# Side-chain requirements of a minibinder against a Nannocystis lipoprotein-sorting protein

The surface covered by the binder ran across several strands of the target, over the adjoining proline-rich loop and onto a helix, and it mixed nonpolar patches with exposed lysines. The target was an outer membrane lipoprotein-sorting protein from Nannocystis, and the binder was a helical miniprotein of 79 residues. All structures and effects described here were computed with a structural model and, although plausible, remain untested predictions.

Target sequence: MQRWILAMALALGGAAACDDNGGEGGKSGAAPQAELTAEQVVAKHLAALGGLDKLKATKTLVIRGEYQEGSSVDAFVAYRARPNKFRKEGTHEGKAFVKVFDGDKGWLAEGDAPMGPVPAEHAVKMKQYAEFDDALVDAAARGHKVELVGAEDVKGGKAYHLQLTLANGDVEQRWLDATTFLDVKRTVAFKDKSGAQKTKHVTFSDWREVGGLKFNFASEGEVDGKISKVKVQSIEVDGAIDPAKFTAQLANTVAMAR

Starting binder sequence: DEDELTEEAKPLLRAFFISDDDEDDGFTLEDMVRSALKMSGLDPDEEDVEEVIELFEETGNPEEVVELVMRIIRRRRRR

Predicted complex (target, then binder):
Amino acid sequence: MQRWILAMALALGGAAACDDNGGEGGKSGAAPQAELTAEQVVAKHLAALGGLDKLKATKTLVIRGEYQEGSSVDAFVAYRARPNKFRKEGTHEGKAFVKVFDGDKGWLAEGDAPMGPVPAEHAVKMKQYAEFDDALVDAAARGHKVELVGAEDVKGGKAYHLQLTLANGDVEQRWLDATTFLDVKRTVAFKDKSGAQKTKHVTFSDWREVGGLKFNFASEGEVDGKISKVKVQSIEVDGAIDPAKFTAQLANTVAMAR
Amino acid sequence: DEDELTEEAKPLLRAFFISDDDEDDGFTLEDMVRSALKMSGLDPDEEDVEEVIELFEETGNPEEVVELVMRIIRRRRRR
């Protein structure tokens, strides 16, 4: 029932690859004790990821990895491109799946079945997910609000706690290591497929540099005590992607994805 | 064509259950059932939607849910 809640690989790839501090000074009057403002914390985070200019100059990502829940291990490939395009191919319990967004319309498929179109009223959320840049990039210009809640202990270290309120009303909590300014953990409120309000707790690890950018190659998600794990195998930054990957024309085959 | 619209709803419903990333669409089962009915040219009936949700809560079985939705679509098109 809850298996689809624990799939985190695309979010990690997107979150790690796309940052931009819009260069416009954001006013922060909310940092009660910290020497840093929310804007300064965000700027240090973007610098730690490889720098705003490099993040904004990145055009494509191909991420390959494995999703683990219990004894199940499922391969996936995620393709991302500007503007607002993605494709995810994977397996679940021996069945292939694909999800595609071409920047305007989305499709889903299971196995070798024809791709089913996502209704237009639901494509809005796919478009938000497809946004190449992380929510912290140009956050104010995109209608997001970023607040520094404070600094606190996380897993035996200090972290800055940010609260993000997205333009769509969604709220995220993020903890950035006070020394490295890389993600330690996040919480994301969501409705599960049954409509029940849930919170996903995500921890991040195995930070590596690829193409001048930092990416987490491992993460662990938890919802109601159920654990899932993502292990990234490779990331290709700015490689060519066949434009047909972002259409309904290609069948889902993880074995043909390279 | 009535059969063509019905067949389009089925792949979408199946793919919804095997998707591994809820964050990329944020849709609930209720949303997808309503969408499948609309794709088939029907106004969603609250009783039908509730019936599908209850079946999933009781069984956790995606194939039974898909079959129930398809039966609802076919039944209502005969009226």

At the outset, binder helix 1 lay against target Leu108 and Ala109. An acidic loop followed, facing target Lys88 and Lys99, and helix 2 passed over target Pro119 and His122. Each step made a single swap in the parent, meaning the best design up to that point, and was judged against it.

## Helix 1 beside target Lys193

The first step was Phe16Asp, in helix 1. The phenylalanine had rested against target Lys193 and shared a backbone hydrogen bond with it. Predicted affinity was far lower, and the starting design remained the parent. The variant could not be placed reliably on the target, so its contacts were unknown. A small, charged side chain was probably a poor substitute for a ring that could cover the hydrocarbon stem of a lysine.

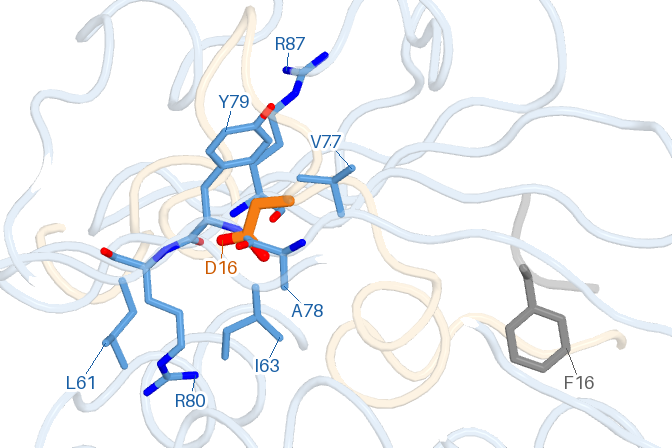
Phe16Asp is overlaid on the parent's pose, with the old side chain in gray, the new one in orange and target residues, including Leu61, Tyr79 and Arg87, in blue. Dashes in these pictures mark polar contacts in a single prediction; the text goes by what most predictions agree on, which may be fewer bonds.

At the neighbouring position, Phe17Leu replaced a ring that only grazed target Trp4 and Lys193. This swap was predicted to improve binding and was carried forward. The binder shifted on the target, and Leu17 formed a backbone hydrogen bond with Lys193. Binder Ile18 gained a backbone hydrogen bond to target His92, while binder Arg14 paired with target Glu110, although it also approached the like charge of target Lys95. The smaller side chain may have let the whole helix settle more favorably.

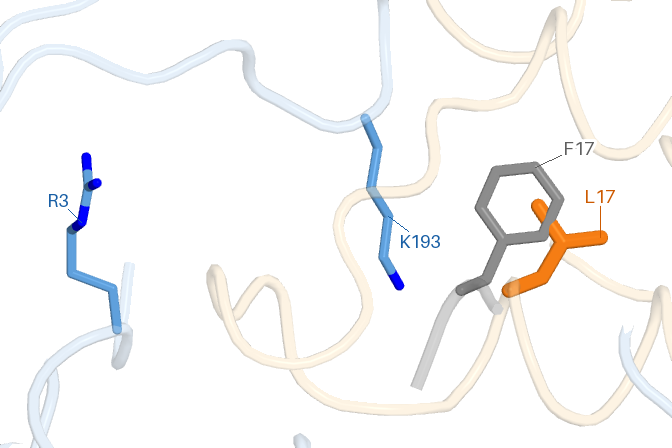
Phe17Leu is shown with target Arg3 and Lys193.

## The acidic loop and helix 2

Asp24Lys reversed a charge in the binder loop, where the aspartate had formed salt bridges with target Lys88 and Lys99 and touched Phe86 and Tyr129. The predicted effect was negative, and the swap was dropped. Lys24 reached target Met8, Ala9 and Tyr129 but sat close to Lys88, and the backbone hydrogen bonds of binder Leu17 and Ile18 disappeared. Repulsion between the lysines plausibly outweighed new salt bridges made by binder Asp21 and Asp22.

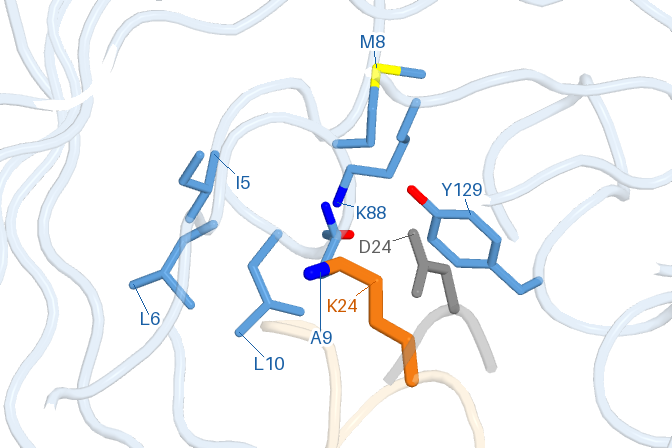
Asp24Lys is shown among target residues including Met8, Ala9, Lys88 and Tyr129.

In helix 2, Met32Leu altered a residue that lay against target His122. The variant was predicted to bind better and became the parent. Leu32 itself made only marginal contact with target Pro119 and His122, but the loop rearranged: binder Asp20 met target His92, Asp22 paired with target Lys99, and Glu23 met target Phe190, while Phe27 left target Leu108. The benefit was therefore probably indirect, perhaps because the branched, less flexible leucine changed how helix and loop were seated.

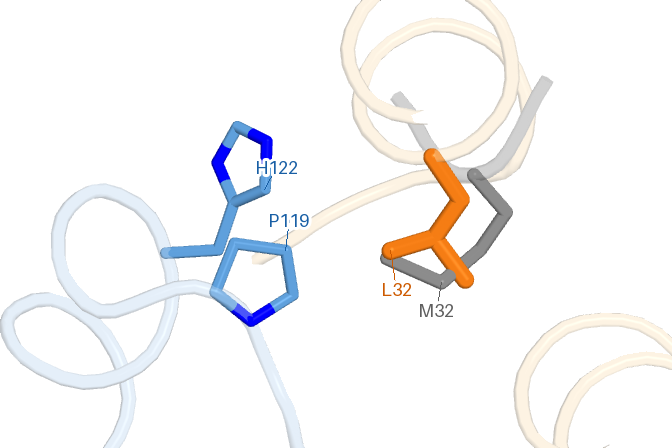
Met32Leu is shown beside target Pro119 and His122.

Asp20Pro removed a loop carboxylate that bridged to target Lys88 and Lys99, from a residue that also touched His92 and Phe97. Predicted affinity was essentially unchanged, and the parent was retained. Proline preserved the contacts with both rings. Binder Glu23 took up target Lys88, and binder Asp22 moved from target Lys88 and Lys99 to Lys200, suggesting that the loop's acidic residues could partly stand in for one another.

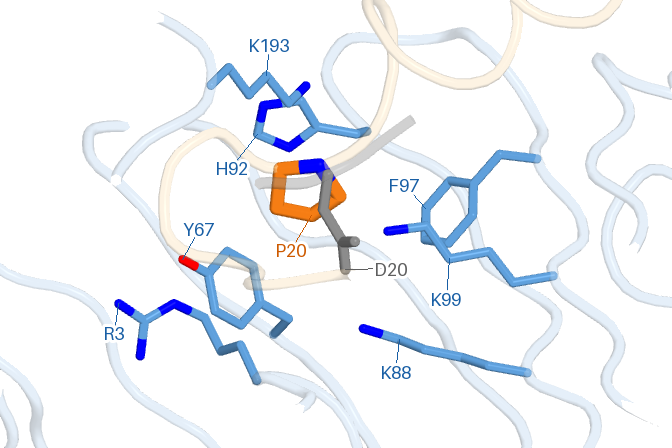
Asp20Pro is shown with target residues including Lys88, His92, Phe97 and Lys99.

## Helix 1 along the proline-rich loop

The next step, Pro11Ser, concerned a helix 1 proline that lay at the edge of contact with target Pro114 and Gly116. Predicted affinity was higher, and the serine joined Leu17 and Leu32 in the parent. Ser11 hydrogen-bonded to the target backbone at Glu110 and Pro114. Binder Glu7 and Glu8 also closed onto Pro114, and Ala15 onto Glu110, although the Arg14 salt bridge, the Leu17 hydrogen bond and the contact of Leu12 with target Pro117 were lost. A small hydroxyl suits exposed backbone groups, and removing a proline may also have relaxed the helix.

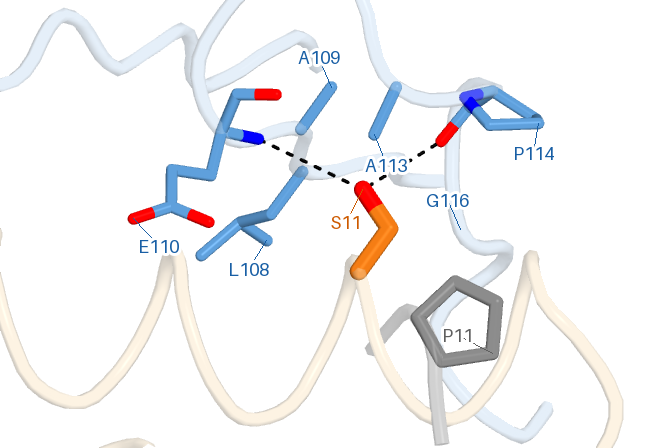
Pro11Ser is shown with target residues including Glu110, Pro114 and Gly116.

One helical turn earlier, Glu7Val replaced the glutamate that now leaned on target Pro114. The swap was predicted to impair binding severely and was not kept. Valine found no lasting contact, binder Glu8 withdrew from Pro114, and Ser11 lost its bond to target Glu110. Valine, which branches close to the backbone, favors helices less than glutamate does and may have unsettled this end of helix 1.

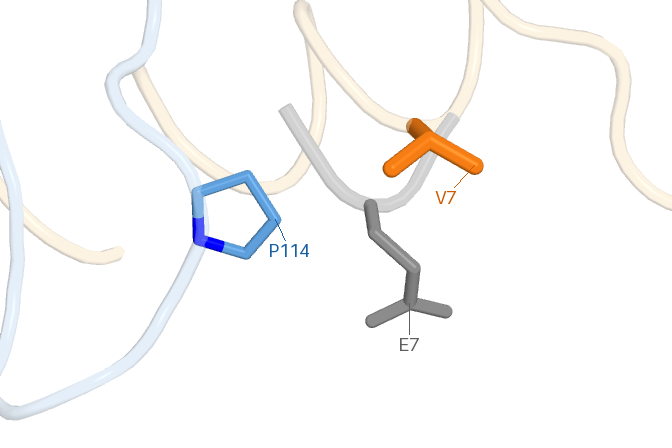
Glu7Val is shown next to target Pro114.

## The loop between helices 1 and 2

Asp24Thr returned to a loop aspartate that, in the current parent, touched target Tyr129 and hydrogen-bonded to it. The swap was predicted to be harmless but brought no gain, so aspartate stayed. Threonine remained against Tyr129 without the hydrogen bond. Taken with Asp24Lys, this suggested that the position did not require a negative charge, but was poorly suited to a long, positive side chain near target Lys88.

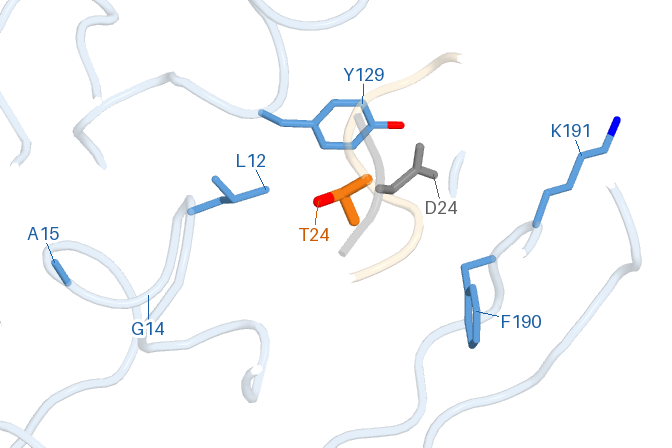
Asp24Thr is shown with target residues including Tyr129, Phe190 and Lys191.

Ser19Gln lengthened a loop residue that touched target Phe97, hydrogen-bonded to Lys99 and made a backbone hydrogen bond with Lys193. The predicted effect was neutral, and the parent stood. Glutamine reproduced all of these interactions, while some helix 1 contacts were exchanged for others. The site apparently had room for either polar side chain.

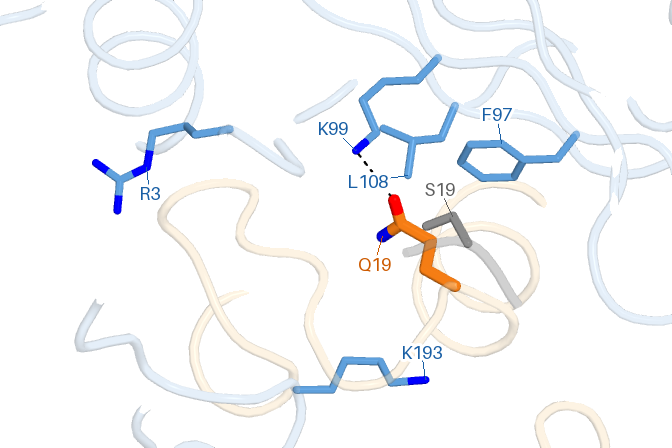
Ser19Gln is shown with target residues including Phe97, Lys99 and Lys193.

Further along the loop, Phe27His changed a ring nestled among target Val118, His122 and Met126. The variant was predicted to bind far worse and was set aside. Histidine held only the contact with His122; binder Phe16 also lost target Leu108, and binder Asp22 lost target Lys200. Valine and methionine offer a greasy surface, which the smaller, more polar imidazole probably covered much less well than a phenyl ring.

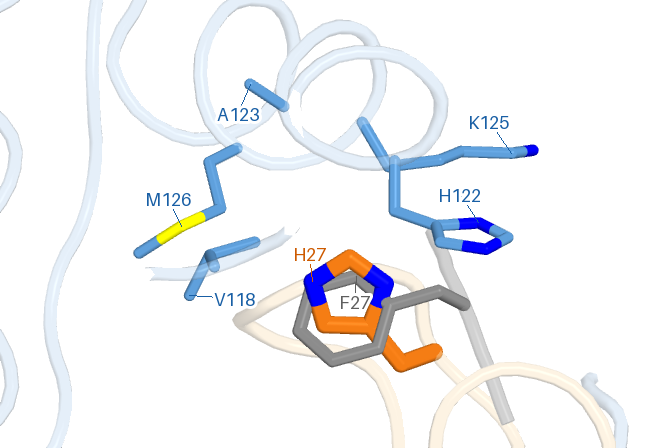
Phe27His is shown with target residues including Val118, His122 and Met126.

Asp21Ser replaced a loop residue that touched target Met1, hydrogen-bonded to the backbone of Gln2 and formed a salt bridge with Lys193. Predicted binding stayed about level, and the swap was not adopted. Serine bonded instead to target Glu69, and binder Asp22 gained a hydrogen bond to target Tyr67. These new polar contacts may have compensated for those given up.

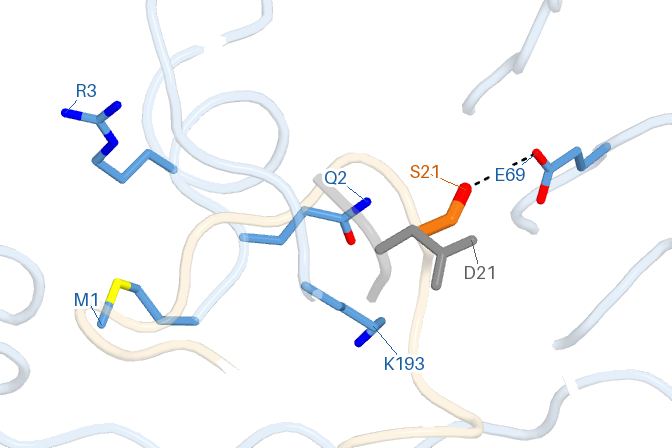
Asp21Ser is shown with target Met1, Gln2, Arg3, Glu69 and Lys193.

## The helix faces over target Leu108 and His122

In helix 2, Ser35Gly removed a side chain that sat against target Pro119 and hydrogen-bonded to Glu121 and His122. This was predicted to be harmful, and serine was retained. Glycine had no persistent contact with the target, and the backbone hydrogen bond between binder Asp31 and His122 also vanished. Loss of the hydroxyl was the simplest explanation, with the flexibility of glycine in a helix a possible further cost.

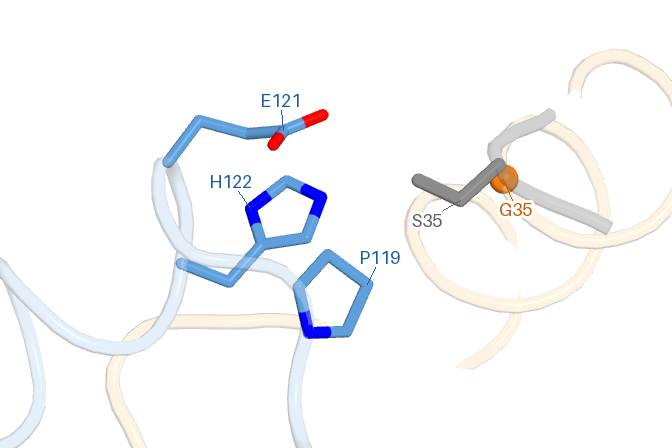
Ser35Gly is shown with target Pro119, Glu121 and His122.

Ala15Met enlarged a helix 1 residue whose methyl group lay against target Leu108, Ala109 and Glu110. The predicted effect was strongly negative, leaving the parent in place. No dependable arrangement of the complex emerged, so new contacts could not be assigned. Alanine probably allowed the helix to approach the target strand too closely for a methionine to fit.

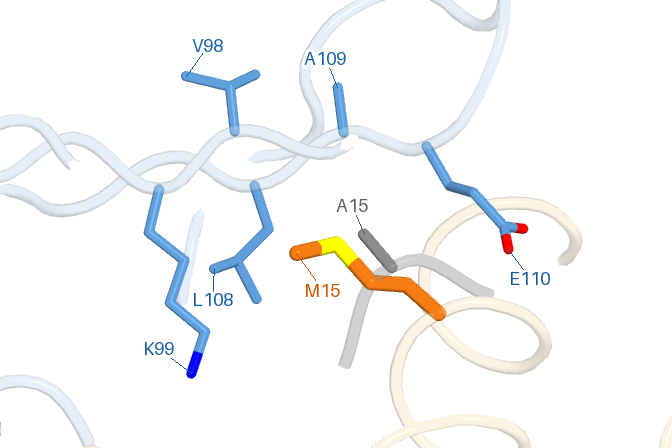
Ala15Met is shown with target residues including Leu108, Ala109 and Glu110.

Asp31Arg reversed a charge in helix 2. The aspartate had formed a salt bridge with target Lys125, and had both touched His122 and shared a backbone hydrogen bond with it. Predicted affinity was much lower, and the swap was discarded. Arginine merely brushed target Glu121, and the hydrogen bonds from binder Ser35 to target His122 and from binder Asp24 to target Tyr129 were lost. A long cation facing Lys125 likely disrupted this polar cluster, which added nonpolar contacts elsewhere did not offset.

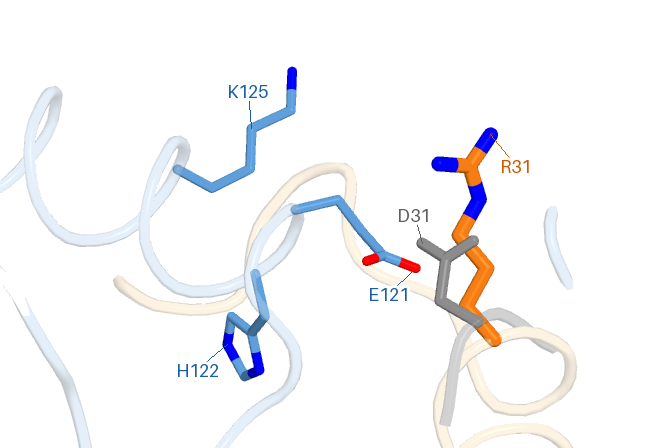
Asp31Arg is shown with target Glu121, His122 and Lys125.

## Helix 3 and the loop near target Lys193 and Ser194

Ile53Val shortened a helix 3 residue that scarcely reached target Ser194. The variant was predicted to bind about as well as the parent, which was kept. Valine made somewhat fuller contact with Ser194, but this peripheral site seemed indifferent to the choice between the two branched side chains.

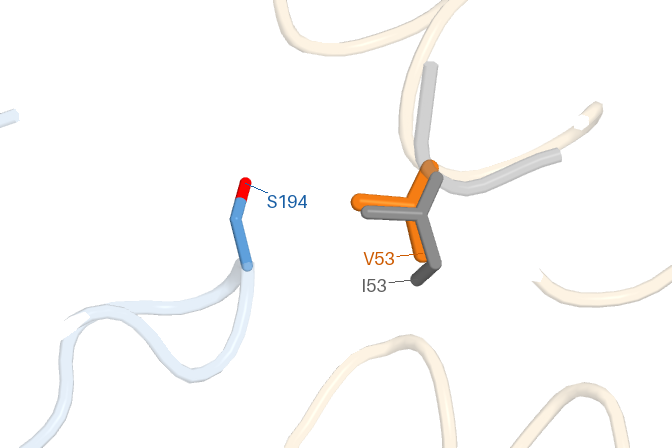
Ile53Val is shown beside target Ser194.

Asp20Met revisited a loop position whose contact in the current parent was a backbone hydrogen bond with target Lys193. It was predicted to be very harmful and was not carried forward. Methionine lay against target His92 without that bond, while binder Asp22 lost its close fit to target Lys200 and Asp24 its hydrogen bond to target Tyr129. Because proline had been tolerated here, albeit in an earlier parent, loss of charge alone was an unlikely cause. The long, flexible nonpolar chain may instead have drawn the loop into a less favorable shape.

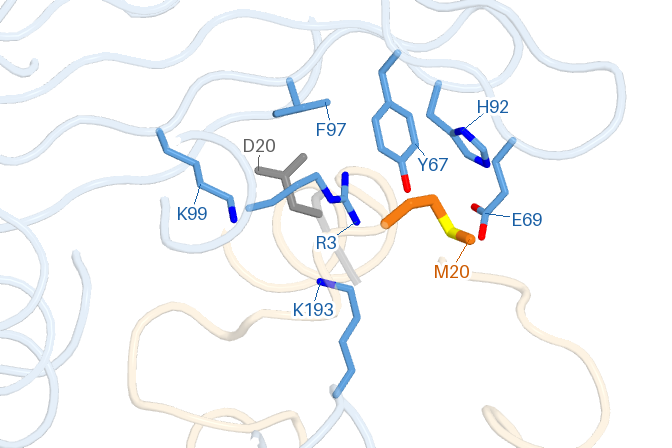
Asp20Met is shown with target residues including His92, Phe97, Lys99 and Lys193.

In helix 3, Glu57Asp trimmed a methylene from a residue resting on target Ser194. The swap was predicted to impair binding, so glutamate remained. Aspartate gained a hydrogen bond to Ser194, but binder Asp22 lost contacts with target Phe190 and Lys200, and Asp24 no longer bonded to target Tyr129. The local contact did not explain the outcome; the cost may have arisen in the loop.

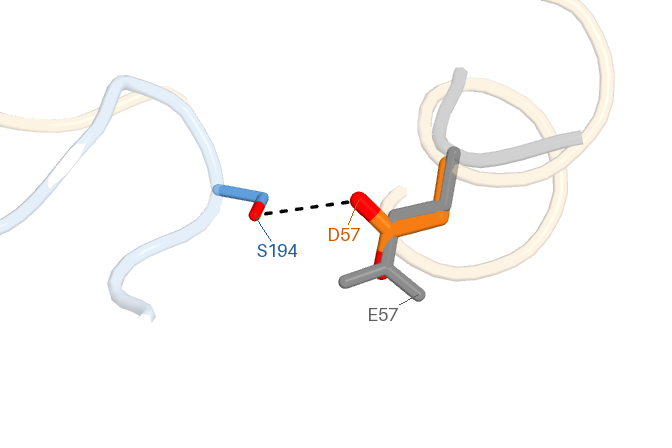
Glu57Asp is shown beside target Ser194.

Phe56Gln put a polar amide in place of a helix 3 ring that leaned on target Lys193. Predicted affinity hardly moved, and the parent was unchanged. Glutamine only skimmed target Ser194, while binder Leu17 regained its backbone hydrogen bond to Lys193 and Glu7 left target Pro114. The ring's contact thus appeared dispensable.

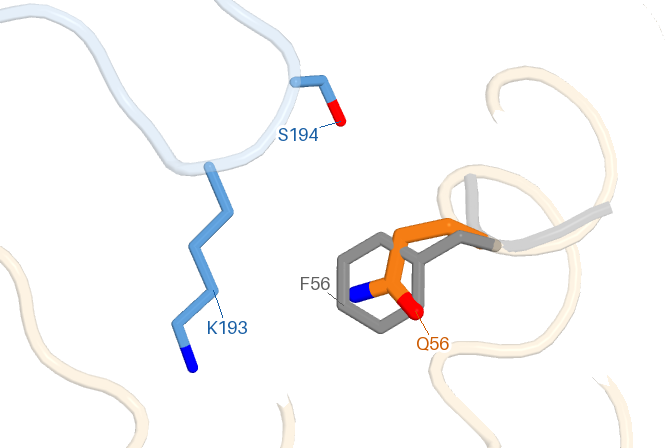
Phe56Gln is shown with target Lys193 and Ser194.

## The interface as a whole

The best design carried Phe17Leu, Met32Leu and Pro11Ser. It was predicted to bind far better than the starting design, and its interface was modelled with confidence.

Final binder sequence: DEDELTEEAKSLLRAFLISDDDEDDGFTLEDLVRSALKMSGLDPDEEDVEEVIELFEETGNPEEVVELVMRIIRRRRRR

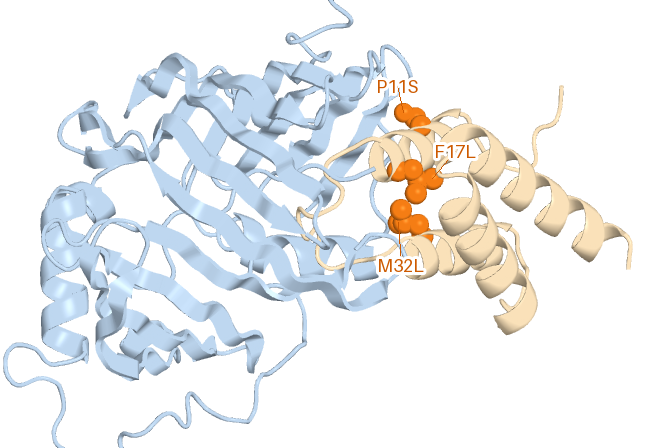
The final complex is shown with the target in pale blue, the binder in pale orange and the side chains that differ from the start as orange spheres.

The predictions favored a binder whose helix 1 fitted closely against the target from Leu108 to Pro114. This meant glutamate rather than valine at binder position 7, a small hydrogen-bonding serine at 11, a compact alanine at 15 and a nonpolar ring rather than a carboxylate at 16. Around target His122, they favored phenylalanine at binder position 27 to cover target Val118 and Met126, an acid at 31 facing target Lys125, and a hydroxyl at 35. Leucine was preferred at binder positions 17 and 32, apparently for how it seated the neighbouring residues.

Opposite the target's lysines, the predictions were consistent with a loop that stayed acidic overall, although individual charges at binder positions 20, 21 and 24 could be spared, and positions 19, 53 and 56 also tolerated the swaps tried. They disfavored positive charge at 24 or 31, methionine at 15 or 20, a polar ring at 27, glycine at 35 and a shortened acid at 57.